# Fitting an antibody to an acidic patch on a putative dehydratase

A glutamate juts from a helix near the N-terminus of our target, just past two aspartates and close to a patch of leucines and alanines. The protein is a putative pterin-4-alpha-carbinolamine dehydratase from an Actinomycetota bacterium, and the binder is an antibody Fv. Every structure and binding change here is a computer prediction, not an experimental observation.

Target: MRYTPLDDEAARALPQLADWNIGDGSISREFQLRSFAVIADFVRDVISASDRLDHHPDIDIRYPNRVFIRVTTHAVGGLSTHDVELATEIDSISRRV

Starting antibody: VH: EVQLQESGPGLVQPSQSLSITCTVSGFSLQDYSVHWVRQSPGKGLEWLGVIYSKGGARYNAAFISRLSISKDNSKSQVFFKMNSLQTNDTAIYFCVRYDYGRVPEAYWGQGTLVTVSA VL: DVLMTQTPLSLPVSLGDQASISCRSSQTLFESLLLIFLEWYLQKPGQSPKLLIYKASNRASGVPDRFSGSGSGTDFTLKISRVEAADLGVYYCFQSLFLPRTFGGGTKLEIK

Co-folded model of the target and the binder:
Amino acid sequence: MRYTPLDDEAARALPQLADWNIGDGSISREFQLRSFAVIADFVRDVISASDRLDHHPDIDIRYPNRVFIRVTTHAVGGLSTHDVELATEIDSISRRV
Amino acid sequence: EVQLQESGPGLVQPSQSLSITCTVSGFSLQDYSVHWVRQSPGKGLEWLGVIYSKGGARYNAAFISRLSISKDNSKSQVFFKMNSLQTNDTAIYFCVRYDYGRVPEAYWGQGTLVTVSA
Amino acid sequence: DVLMTQTPLSLPVSLGDQASISCRSSQTLFESLLLIFLEWYLQKPGQSPKLLIYKASNRASGVPDRFSGSGSGTDFTLKISRVEAADLGVYYCFQSLFLPRTFGGGTKLEIK
Repeated sequence: MRYTPLDDEAARALPQLADWNIGDGSISREFQLRSFAVIADFVRDVISASDRLDHHPDIDIRYPNRVFIRVTTHAVGGLSTHDVELATEIDSISRRV
Repeated sequence: EVQLQESGPGLVQPSQSLSITCTVSGFSLQDYSVHWVRQSPGKGLEWLGVIYSKGGARYNAAFISRLSISKDNSKSQVFFKMNSLQTNDTAIYFCVRYDYGRVPEAYWGQGTLVTVSA
Repeated sequence: DVLMTQTPLSLPVSLGDQASISCRSSQTLFESLLLIFLEWYLQKPGQSPKLLIYKASNRASGVPDRFSGSGSGTDFTLKISRVEAADLGVYYCFQSLFLPRTFGGGTKLEIK
């Protein structure tokens, strides 16, 4: 099976998701960036990583400097290891911008 | 002191529904998830599902069409309901509090035997 | 579902013997150096399962040091250095990372 569902409790124990909110079969995080303009760089890199990993988040851009990201795996009705992989990459991107 | 206790019907006829109540003490259902596991002769231990502290439930896909788990936080009770029982559903049913802290712990109820027989 | 395969199914021993039980998962139970979602339980007749080992290698409270767990990825081992009568029963490995959570088929540790 390409997607294996994760237990929400197990996901909460993963150090990779320490800064993410976990519930209702999804993970989410709000990023507060230096400026509105930096959002463009952040979102571009997130989209690029999402395409490379073939796994895509919901991205919500909020003035003046916030980006809310939600990740889930619809095929399993919840979380999978692909959500963890994407979340890890997004966190890495956020540290570079 | 953490305790869980299952209360079930003992004997169920084929095609009927099973209802088990897990009464907990020593902790709040608002703070901890409760899992359901059964043990049958020959099949061993099977995880059936969980109700999370925040109220969402997840089920083993093999049972999802006929299993419902709910709770009443104020009564310290978790409710397990499974429809359309067959003889191979004969098992000991447990509720379990499973802690994910720095040192994981598992608190099992005593189990309640459910026999499905004509 | 993540399949947990235990071997052997039955393990006859003499008291004082060393015992070794194997568990293999059909998927890795996480690759973090700090988190492995593999546990071992012992169930004695008429009792609920009791946690022995968590995170593949850490002994639960009150578990004697003659029990040791090891492994990572998909291959895990439980060892008992000197079997005592109190150790007899059925041992289960268990993964708690993936839904459904799954148990191994059990290994009955019994006297020859």

Heavy-chain residues carry the prefix H:, light-chain residues carry L:, and target residues have none. Numbering is sequential along each chain and follows no antibody scheme.

That glutamate is Glu9. In the starting model it hydrogen-bonds to H:Ser33 and H:His35 and lies against H:Tyr52 and H:Tyr100. H:Arg58 forms a salt bridge with Asp8, while L:Arg101 pairs with Asp7 and Glu9. CDR-L3 runs along the loop from Thr4 to Asp7, and CDR-L1 covers Ala10, Ala13 and Leu14.

Each trial makes one substitution in the baseline, the best design so far.

## Trial 1: H:p.Tyr52Glu

With H:p.Tyr52Glu, predicted binding goes down. The CDR-H2 tyrosine rests against Asp8 and Glu9, whereas the glutamate variant cannot be placed reliably on the target. Losing a broad ring probably costs packing, and a negative charge beside two carboxylates may add repulsion. The tyrosine stays.

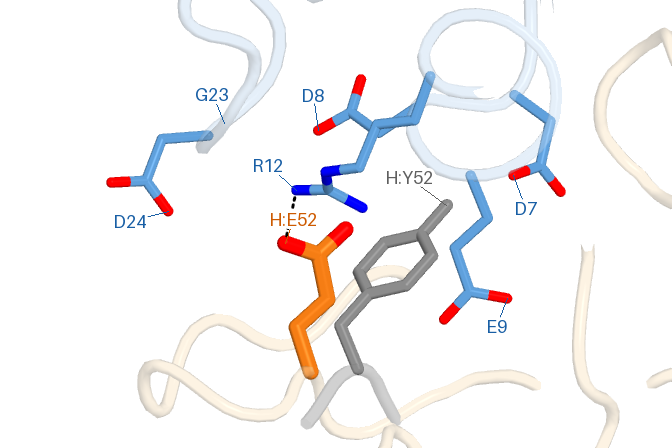
H:p.Tyr52Glu near Asp7, Asp8 and Glu9, with the old side chain in gray, the new one in orange and target residues in blue. Only one of the repeated predictions is pictured each time, with dashes for its possible hydrogen bonds; the text counts only contacts that most of the models share.

## Trial 2: L:p.Ser96Gly

For L:p.Ser96Gly, the model reports improved binding. Serine and glycine alike only graze Asp7 and Ala10 from this CDR-L3 position, so the differences lie elsewhere. H:Tyr52 gains a hydrogen bond to Asp7, H:Arg58 gains one to the Leu6 backbone, and L:Leu33 settles against Leu14. Meanwhile, L:Arg101 gives up both salt bridges.

Glycine allows backbone angles that other residues resist, which may let the surrounding loops seat better. This variant becomes the baseline.

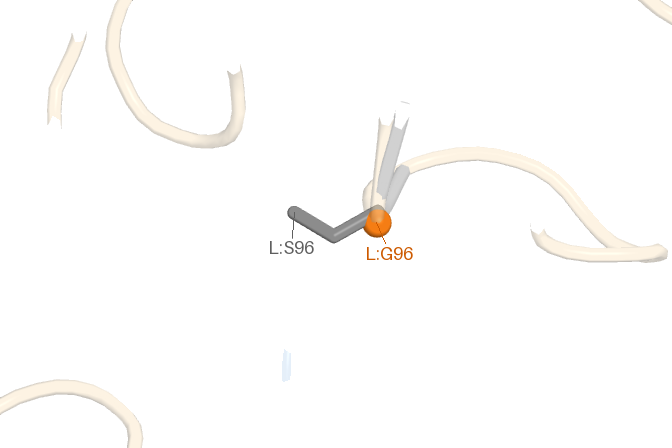
The site of L:p.Ser96Gly, with no target residue near enough to be drawn.

## Trial 3: L:p.Leu99Glu

L:p.Leu99Glu probably leaves the antibody binding much less tightly. This CDR-L3 leucine lies against Pro5, Leu6 and Asp7, and its backbone hydrogen-bonds to that of Pro5. With glutamate, no trustworthy arrangement of the complex emerges. A carboxylate is costly to pull out of water and likely makes a poor cover for proline and leucine, especially next to Asp7. The baseline is unchanged.

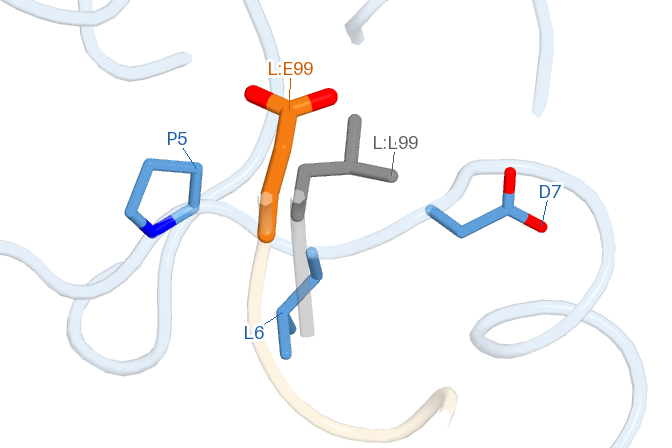
L:p.Leu99Glu laid onto the earlier design's pose, beside Pro5, Leu6 and Asp7.

## Trial 4: H:p.Gly56Ser

In this antibody, H:p.Gly56Ser is a predicted improvement for binding. The CDR-H2 glycine has no consistent contact with the target, and the serine merely brushes Asp24. Elsewhere, H:Tyr100 now leans on Asp7. Serine might steady the loop, but such light contact does not really explain the gain. The substitution is carried forward.

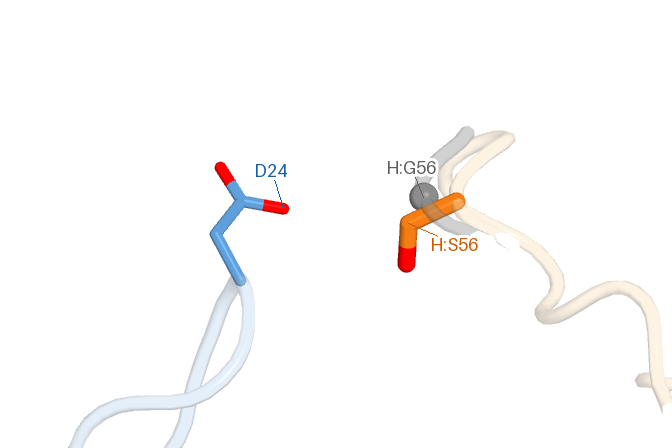
H:p.Gly56Ser and the target's Asp24.

## Trial 5: L:p.Phe98His

The calculations indicate that L:p.Phe98His strongly disfavors complex formation. From CDR-L3, the phenylalanine contacts Thr4, Leu6 and Thr81, spanning two separate stretches of the target. The histidine variant has no dependable binding mode. Histidine keeps a flat ring, but a smaller and more polar one, which presumably fits this surface less well. Phenylalanine remains.

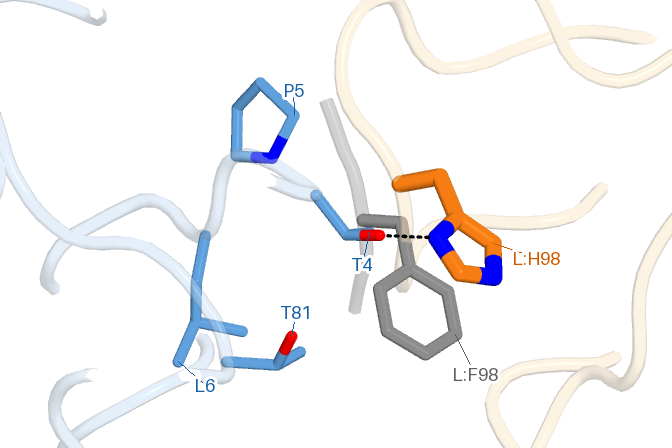
L:p.Phe98His among Thr4, Pro5, Leu6 and Thr81.

## Trial 6: H:p.Tyr100Met

The computed verdict on H:p.Tyr100Met is that it is detrimental. The CDR-H3 tyrosine covers Asp7, Glu9 and Ala10, while methionine reaches only the last two. H:Tyr52 also loses its packing and backbone hydrogen bond at Asp8, and H:Arg58 lets go of the Leu6 backbone.

L:Arg101 regains its salt bridge with Asp7, apparently without making up the difference. A flexible chain seems to fill this space less well than a broad ring, and the variant is set aside.

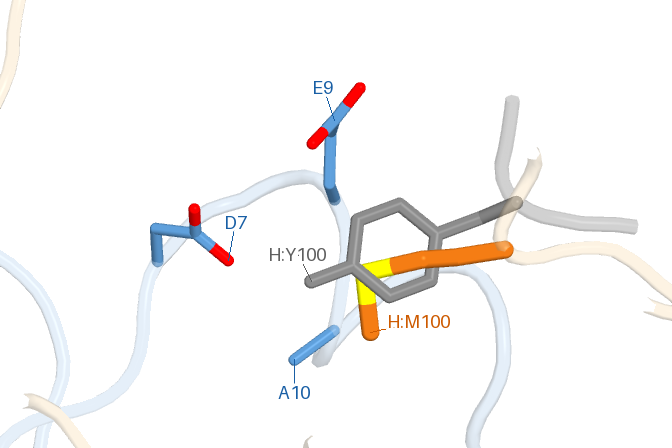
H:p.Tyr100Met next to Asp7, Glu9 and Ala10.

## Trial 7: L:p.Phe98Thr

Modelled binding drops sharply with L:p.Phe98Thr. Where phenylalanine reaches Thr4, Leu6 and Thr81, threonine leaves the antibody's placement uncertain. Short, branched and partly polar, it probably cannot span the same surface. As with histidine, the likely problem is the loss of a large nonpolar face, and the baseline stands.

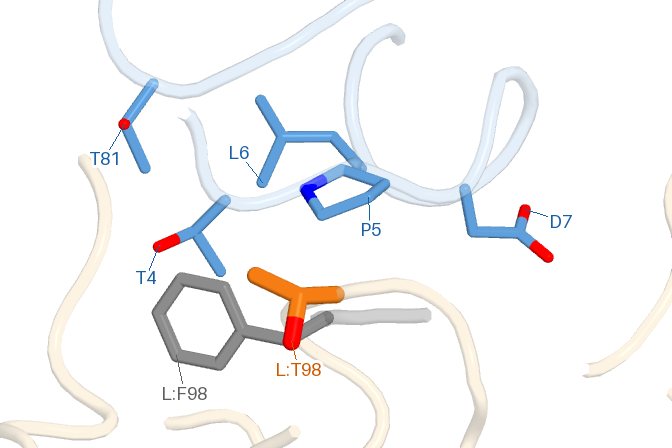
L:p.Phe98Thr overlaid on the earlier design's pose, with Thr4, Leu6 and Thr81 nearby.

## Trial 8: H:p.Tyr100His

The model returns impaired binding for H:p.Tyr100His. Like methionine, histidine holds on to Glu9 and Ala10 but misses Asp7. H:Tyr52 also slips off Asp7, and L:Phe98 off Thr81.

In exchange, H:His35 hydrogen-bonds to Glu9 and L:Arg101 recovers both salt bridges. Those additions look attractive, yet they seem not to replace the larger ring's coverage. Tyrosine is retained.

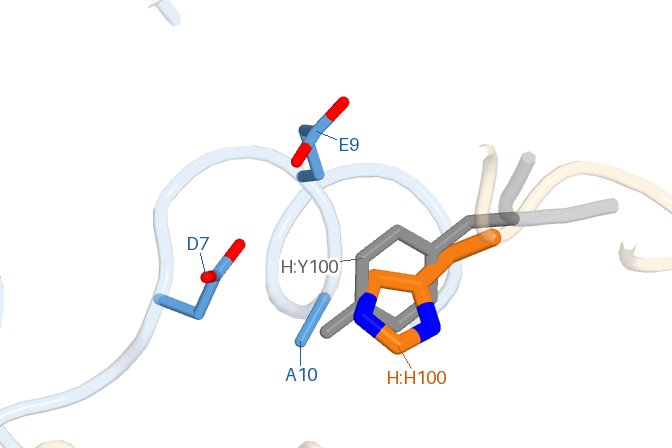
H:p.Tyr100His alongside Asp7, Glu9 and Ala10.

## Trial 9: L:p.Leu99Lys

With L:p.Leu99Lys, the antibody is expected to bind far less tightly. Leucine's fit against Pro5, Leu6 and Asp7 gives way to a complex the model cannot settle. A positive charge might seem a natural partner for the nearby aspartates, but both charges have now fared badly here. That suggests the position needs nonpolar packing more than an ion pair, so leucine stays.

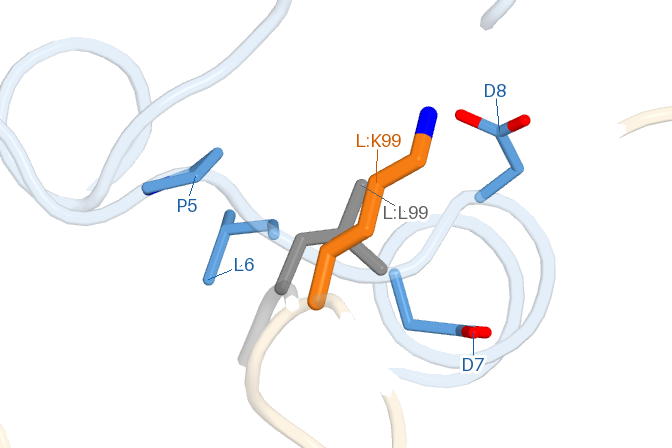
L:p.Leu99Lys beside Pro5, Leu6, Asp7 and Asp8.

## Trial 10: L:p.Leu33Tyr

L:p.Leu33Tyr comes out of the model as a gain for binding. The CDR-L1 leucine touches Leu14 and Gln16, and tyrosine keeps both while adding Pro15. Aromatic rings often stack well against proline, which plausibly accounts for the benefit.

The gain comes even though H:Tyr52 no longer packs against Asp7 and L:Phe98 leaves Thr81. This variant is the new baseline.

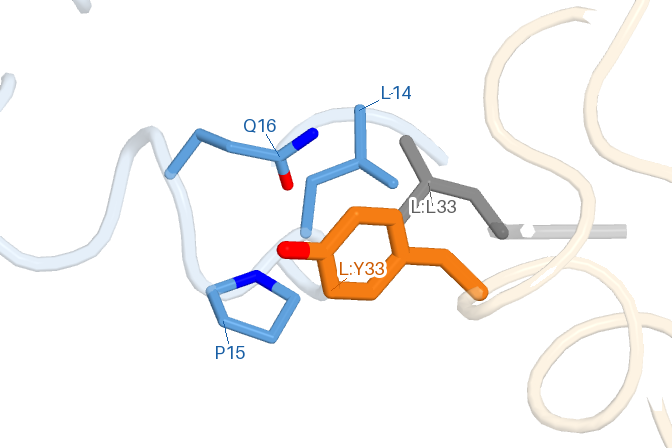
L:p.Leu33Tyr with Leu14, Pro15 and Gln16.

## Trial 11: L:p.Phe98Leu

By calculation, L:p.Phe98Leu weighs heavily against complex formation. In the current baseline, phenylalanine lies on Thr4 and Leu6, but leucine keeps only Thr4. Since leucine is also hydrophobic, greasiness alone appears insufficient. Together with histidine and threonine, it points to a need for the size and shape of the phenyl ring, which is kept.

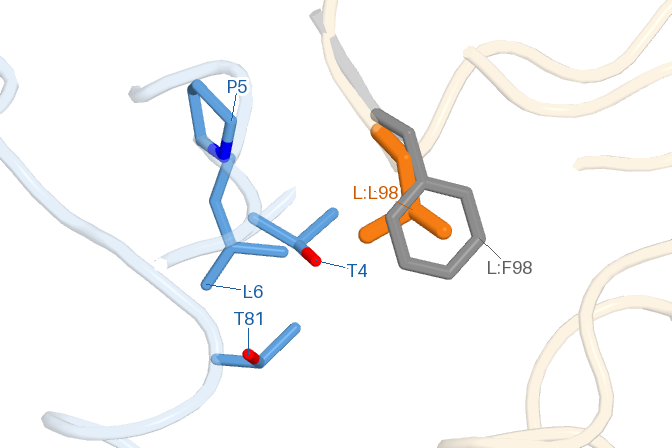
L:p.Phe98Leu near Thr4, Pro5, Leu6 and Thr81.

## Trial 12: H:p.Arg58Ile

The model judges H:p.Arg58Ile highly detrimental. This CDR-H2 arginine forms a salt bridge with Asp8, hydrogen-bonds to the backbones of Leu6, Val76 and Leu79, and lies along Gly77 and Gly78. With isoleucine, no convincing docked arrangement is found.

Arginine's length and spread of hydrogen-bond donors let it engage two target loops at once. Isoleucine lacks the reach, the donors and the charge, though the trial cannot tell us which matters most. The baseline keeps arginine.

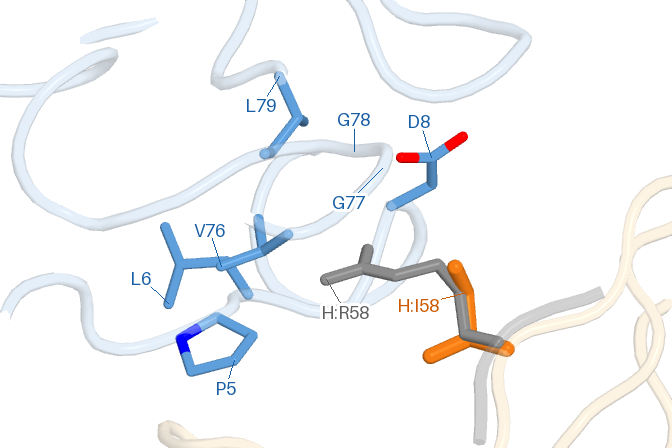
H:p.Arg58Ile amid Leu6, Asp8 and the stretch from Val76 to Leu79.

## Trial 13: L:p.Phe37Asp

Predicted binding falls steeply with L:p.Phe37Asp. The CDR-L1 phenylalanine covers Ala10, Ala13 and Leu14, whereas aspartate makes no lasting contact. The losses spread along the loop, as L:Phe30 leaves Thr81 and Val84 and L:Tyr33 leaves Leu14.

A short, charged side chain has little to offer this nonpolar patch, and the ring may also help position its neighbors. The substitution is dropped.

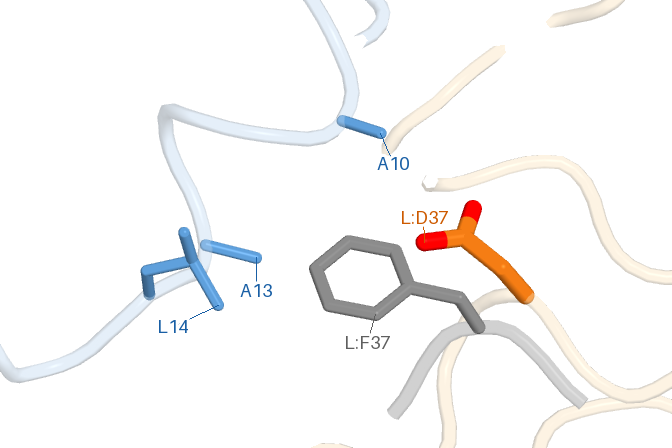
L:p.Phe37Asp opposite Ala10, Ala13 and Leu14.

## Trial 14: H:p.Tyr52Asn

For H:p.Tyr52Asn, the prediction is severely impaired binding. By now the tyrosine both lies against Asp8 and Glu9 and hydrogen-bonds to the Asp8 backbone. The asparagine variant cannot be positioned with confidence.

Asparagine is neutral, so charge repulsion cannot explain both replacements tried here. The likelier common cause is the missing ring and the reach it gives the hydroxyl. Tyrosine stays.

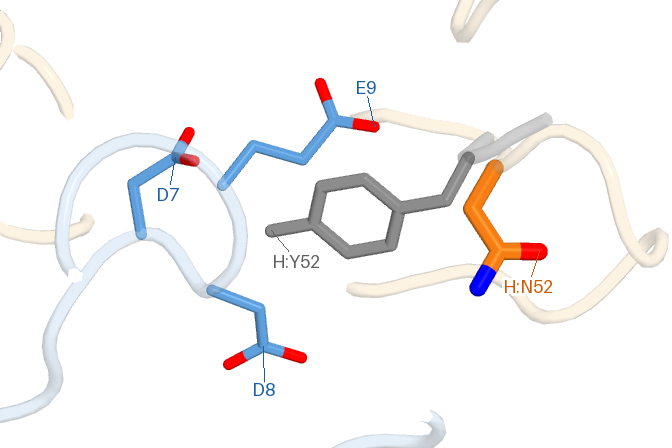
H:p.Tyr52Asn superimposed on the earlier design's pose, near Asp7, Asp8 and Glu9.

## Trial 15: H:p.Tyr100Thr

H:p.Tyr100Thr likely loosens the antibody's hold on the target. In this baseline, tyrosine hydrogen-bonds to Asp7 as well as covering Asp7, Glu9 and Ala10. Threonine touches only Glu9, and H:Arg58 loses its contacts with Val76 and Gly77.

Once again L:Arg101 pairs with Asp7 without rescuing the variant. Methionine, histidine and threonine all miss Asp7, suggesting that tyrosine's reach is what counts. The baseline carries on unchanged.

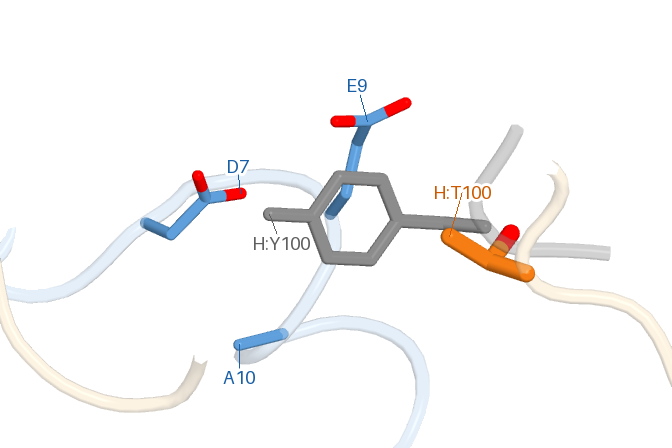
H:p.Tyr100Thr by Asp7, Glu9 and Ala10.

## Trial 16: L:p.Leu99Glu

Introduced into the current baseline, L:p.Leu99Glu is a large predicted setback. This time a complex can be modelled, though the antibody shifts. Glutamate keeps the backbone hydrogen bond and packing at Pro5 but loses leucine's contacts with Leu6 and Asp7.

The heavy chain suffers too: H:Tyr52 loses its bond to the Asp8 backbone, and H:Arg58 loses both its Leu6 hydrogen bond and its Asp8 salt bridge. Leucine's side chain thus appears to help seat both chains, and it is retained.

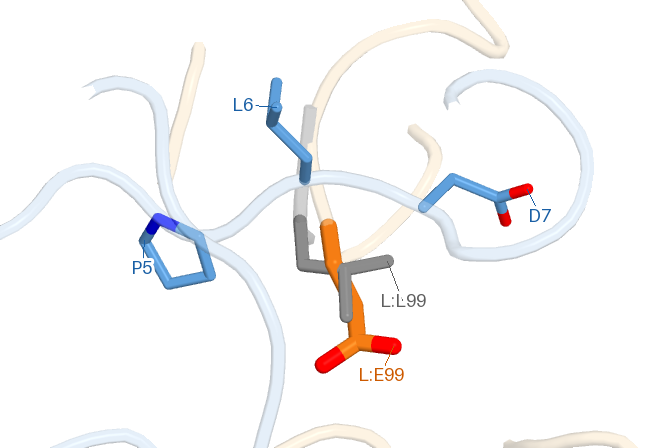
L:p.Leu99Glu with Pro5, Leu6 and Asp7.

## The best design

The best design is the baseline from trial 10, carrying L:p.Ser96Gly, H:p.Gly56Ser and L:p.Leu33Tyr. It is predicted to bind far better than the starting antibody, although confidence in its interface is only moderate.

Final antibody: VH: EVQLQESGPGLVQPSQSLSITCTVSGFSLQDYSVHWVRQSPGKGLEWLGVIYSKGSARYNAAFISRLSISKDNSKSQVFFKMNSLQTNDTAIYFCVRYDYGRVPEAYWGQGTLVTVSA VL: DVLMTQTPLSLPVSLGDQASISCRSSQTLFESYLLIFLEWYLQKPGQSPKLLIYKASNRASGVPDRFSGSGSGTDFTLKISRVEAADLGVYYCFQGLFLPRTFGGGTKLEIK

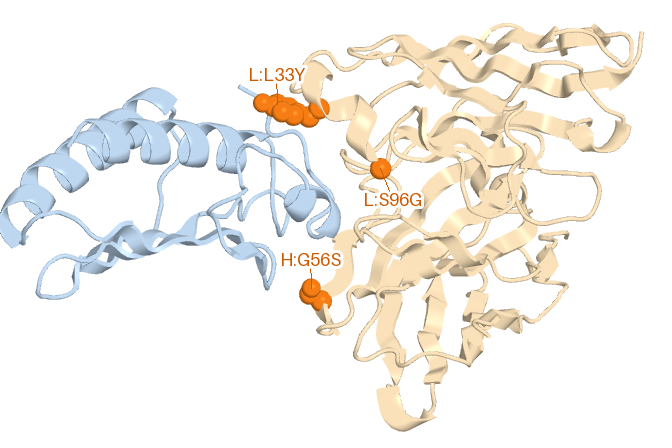
The whole final complex, with the target in pale blue, the antibody in pale orange and the side chains that differ from the start as orange spheres.

## What this target wants

At the acidic run from Asp7 to Glu9, the predictions favor side chains that combine reach with hydrogen bonding. H:Tyr52 and H:Tyr100 supply broad rings tipped with hydroxyls, while H:Arg58 ties Asp8 to the loop from Val76 to Leu79. H:Ser33 keeps its hydrogen bond to Glu9, though it was never varied.

Beside that run, they favor well-fitted nonpolar surface: L:Phe98 on Thr4 and Leu6, L:Leu99 along Pro5 to Asp7, L:Phe37 over Ala10, Ala13 and Leu14, and L:Tyr33 across Leu14 to Gln16. At the margins, L:Gly96 and H:Ser56 are preferred, perhaps through effects on loop shape.

The predictions argue against shrinking the interface aromatics, replacing H:Arg58 with a short hydrophobe, putting either charge at L:99, or placing an acid at L:37 or H:52. They also give little reason to trade packing for salt bridges, since every variant that restores those of L:Arg101 does so while losing H:Tyr100 and is predicted to bind less well.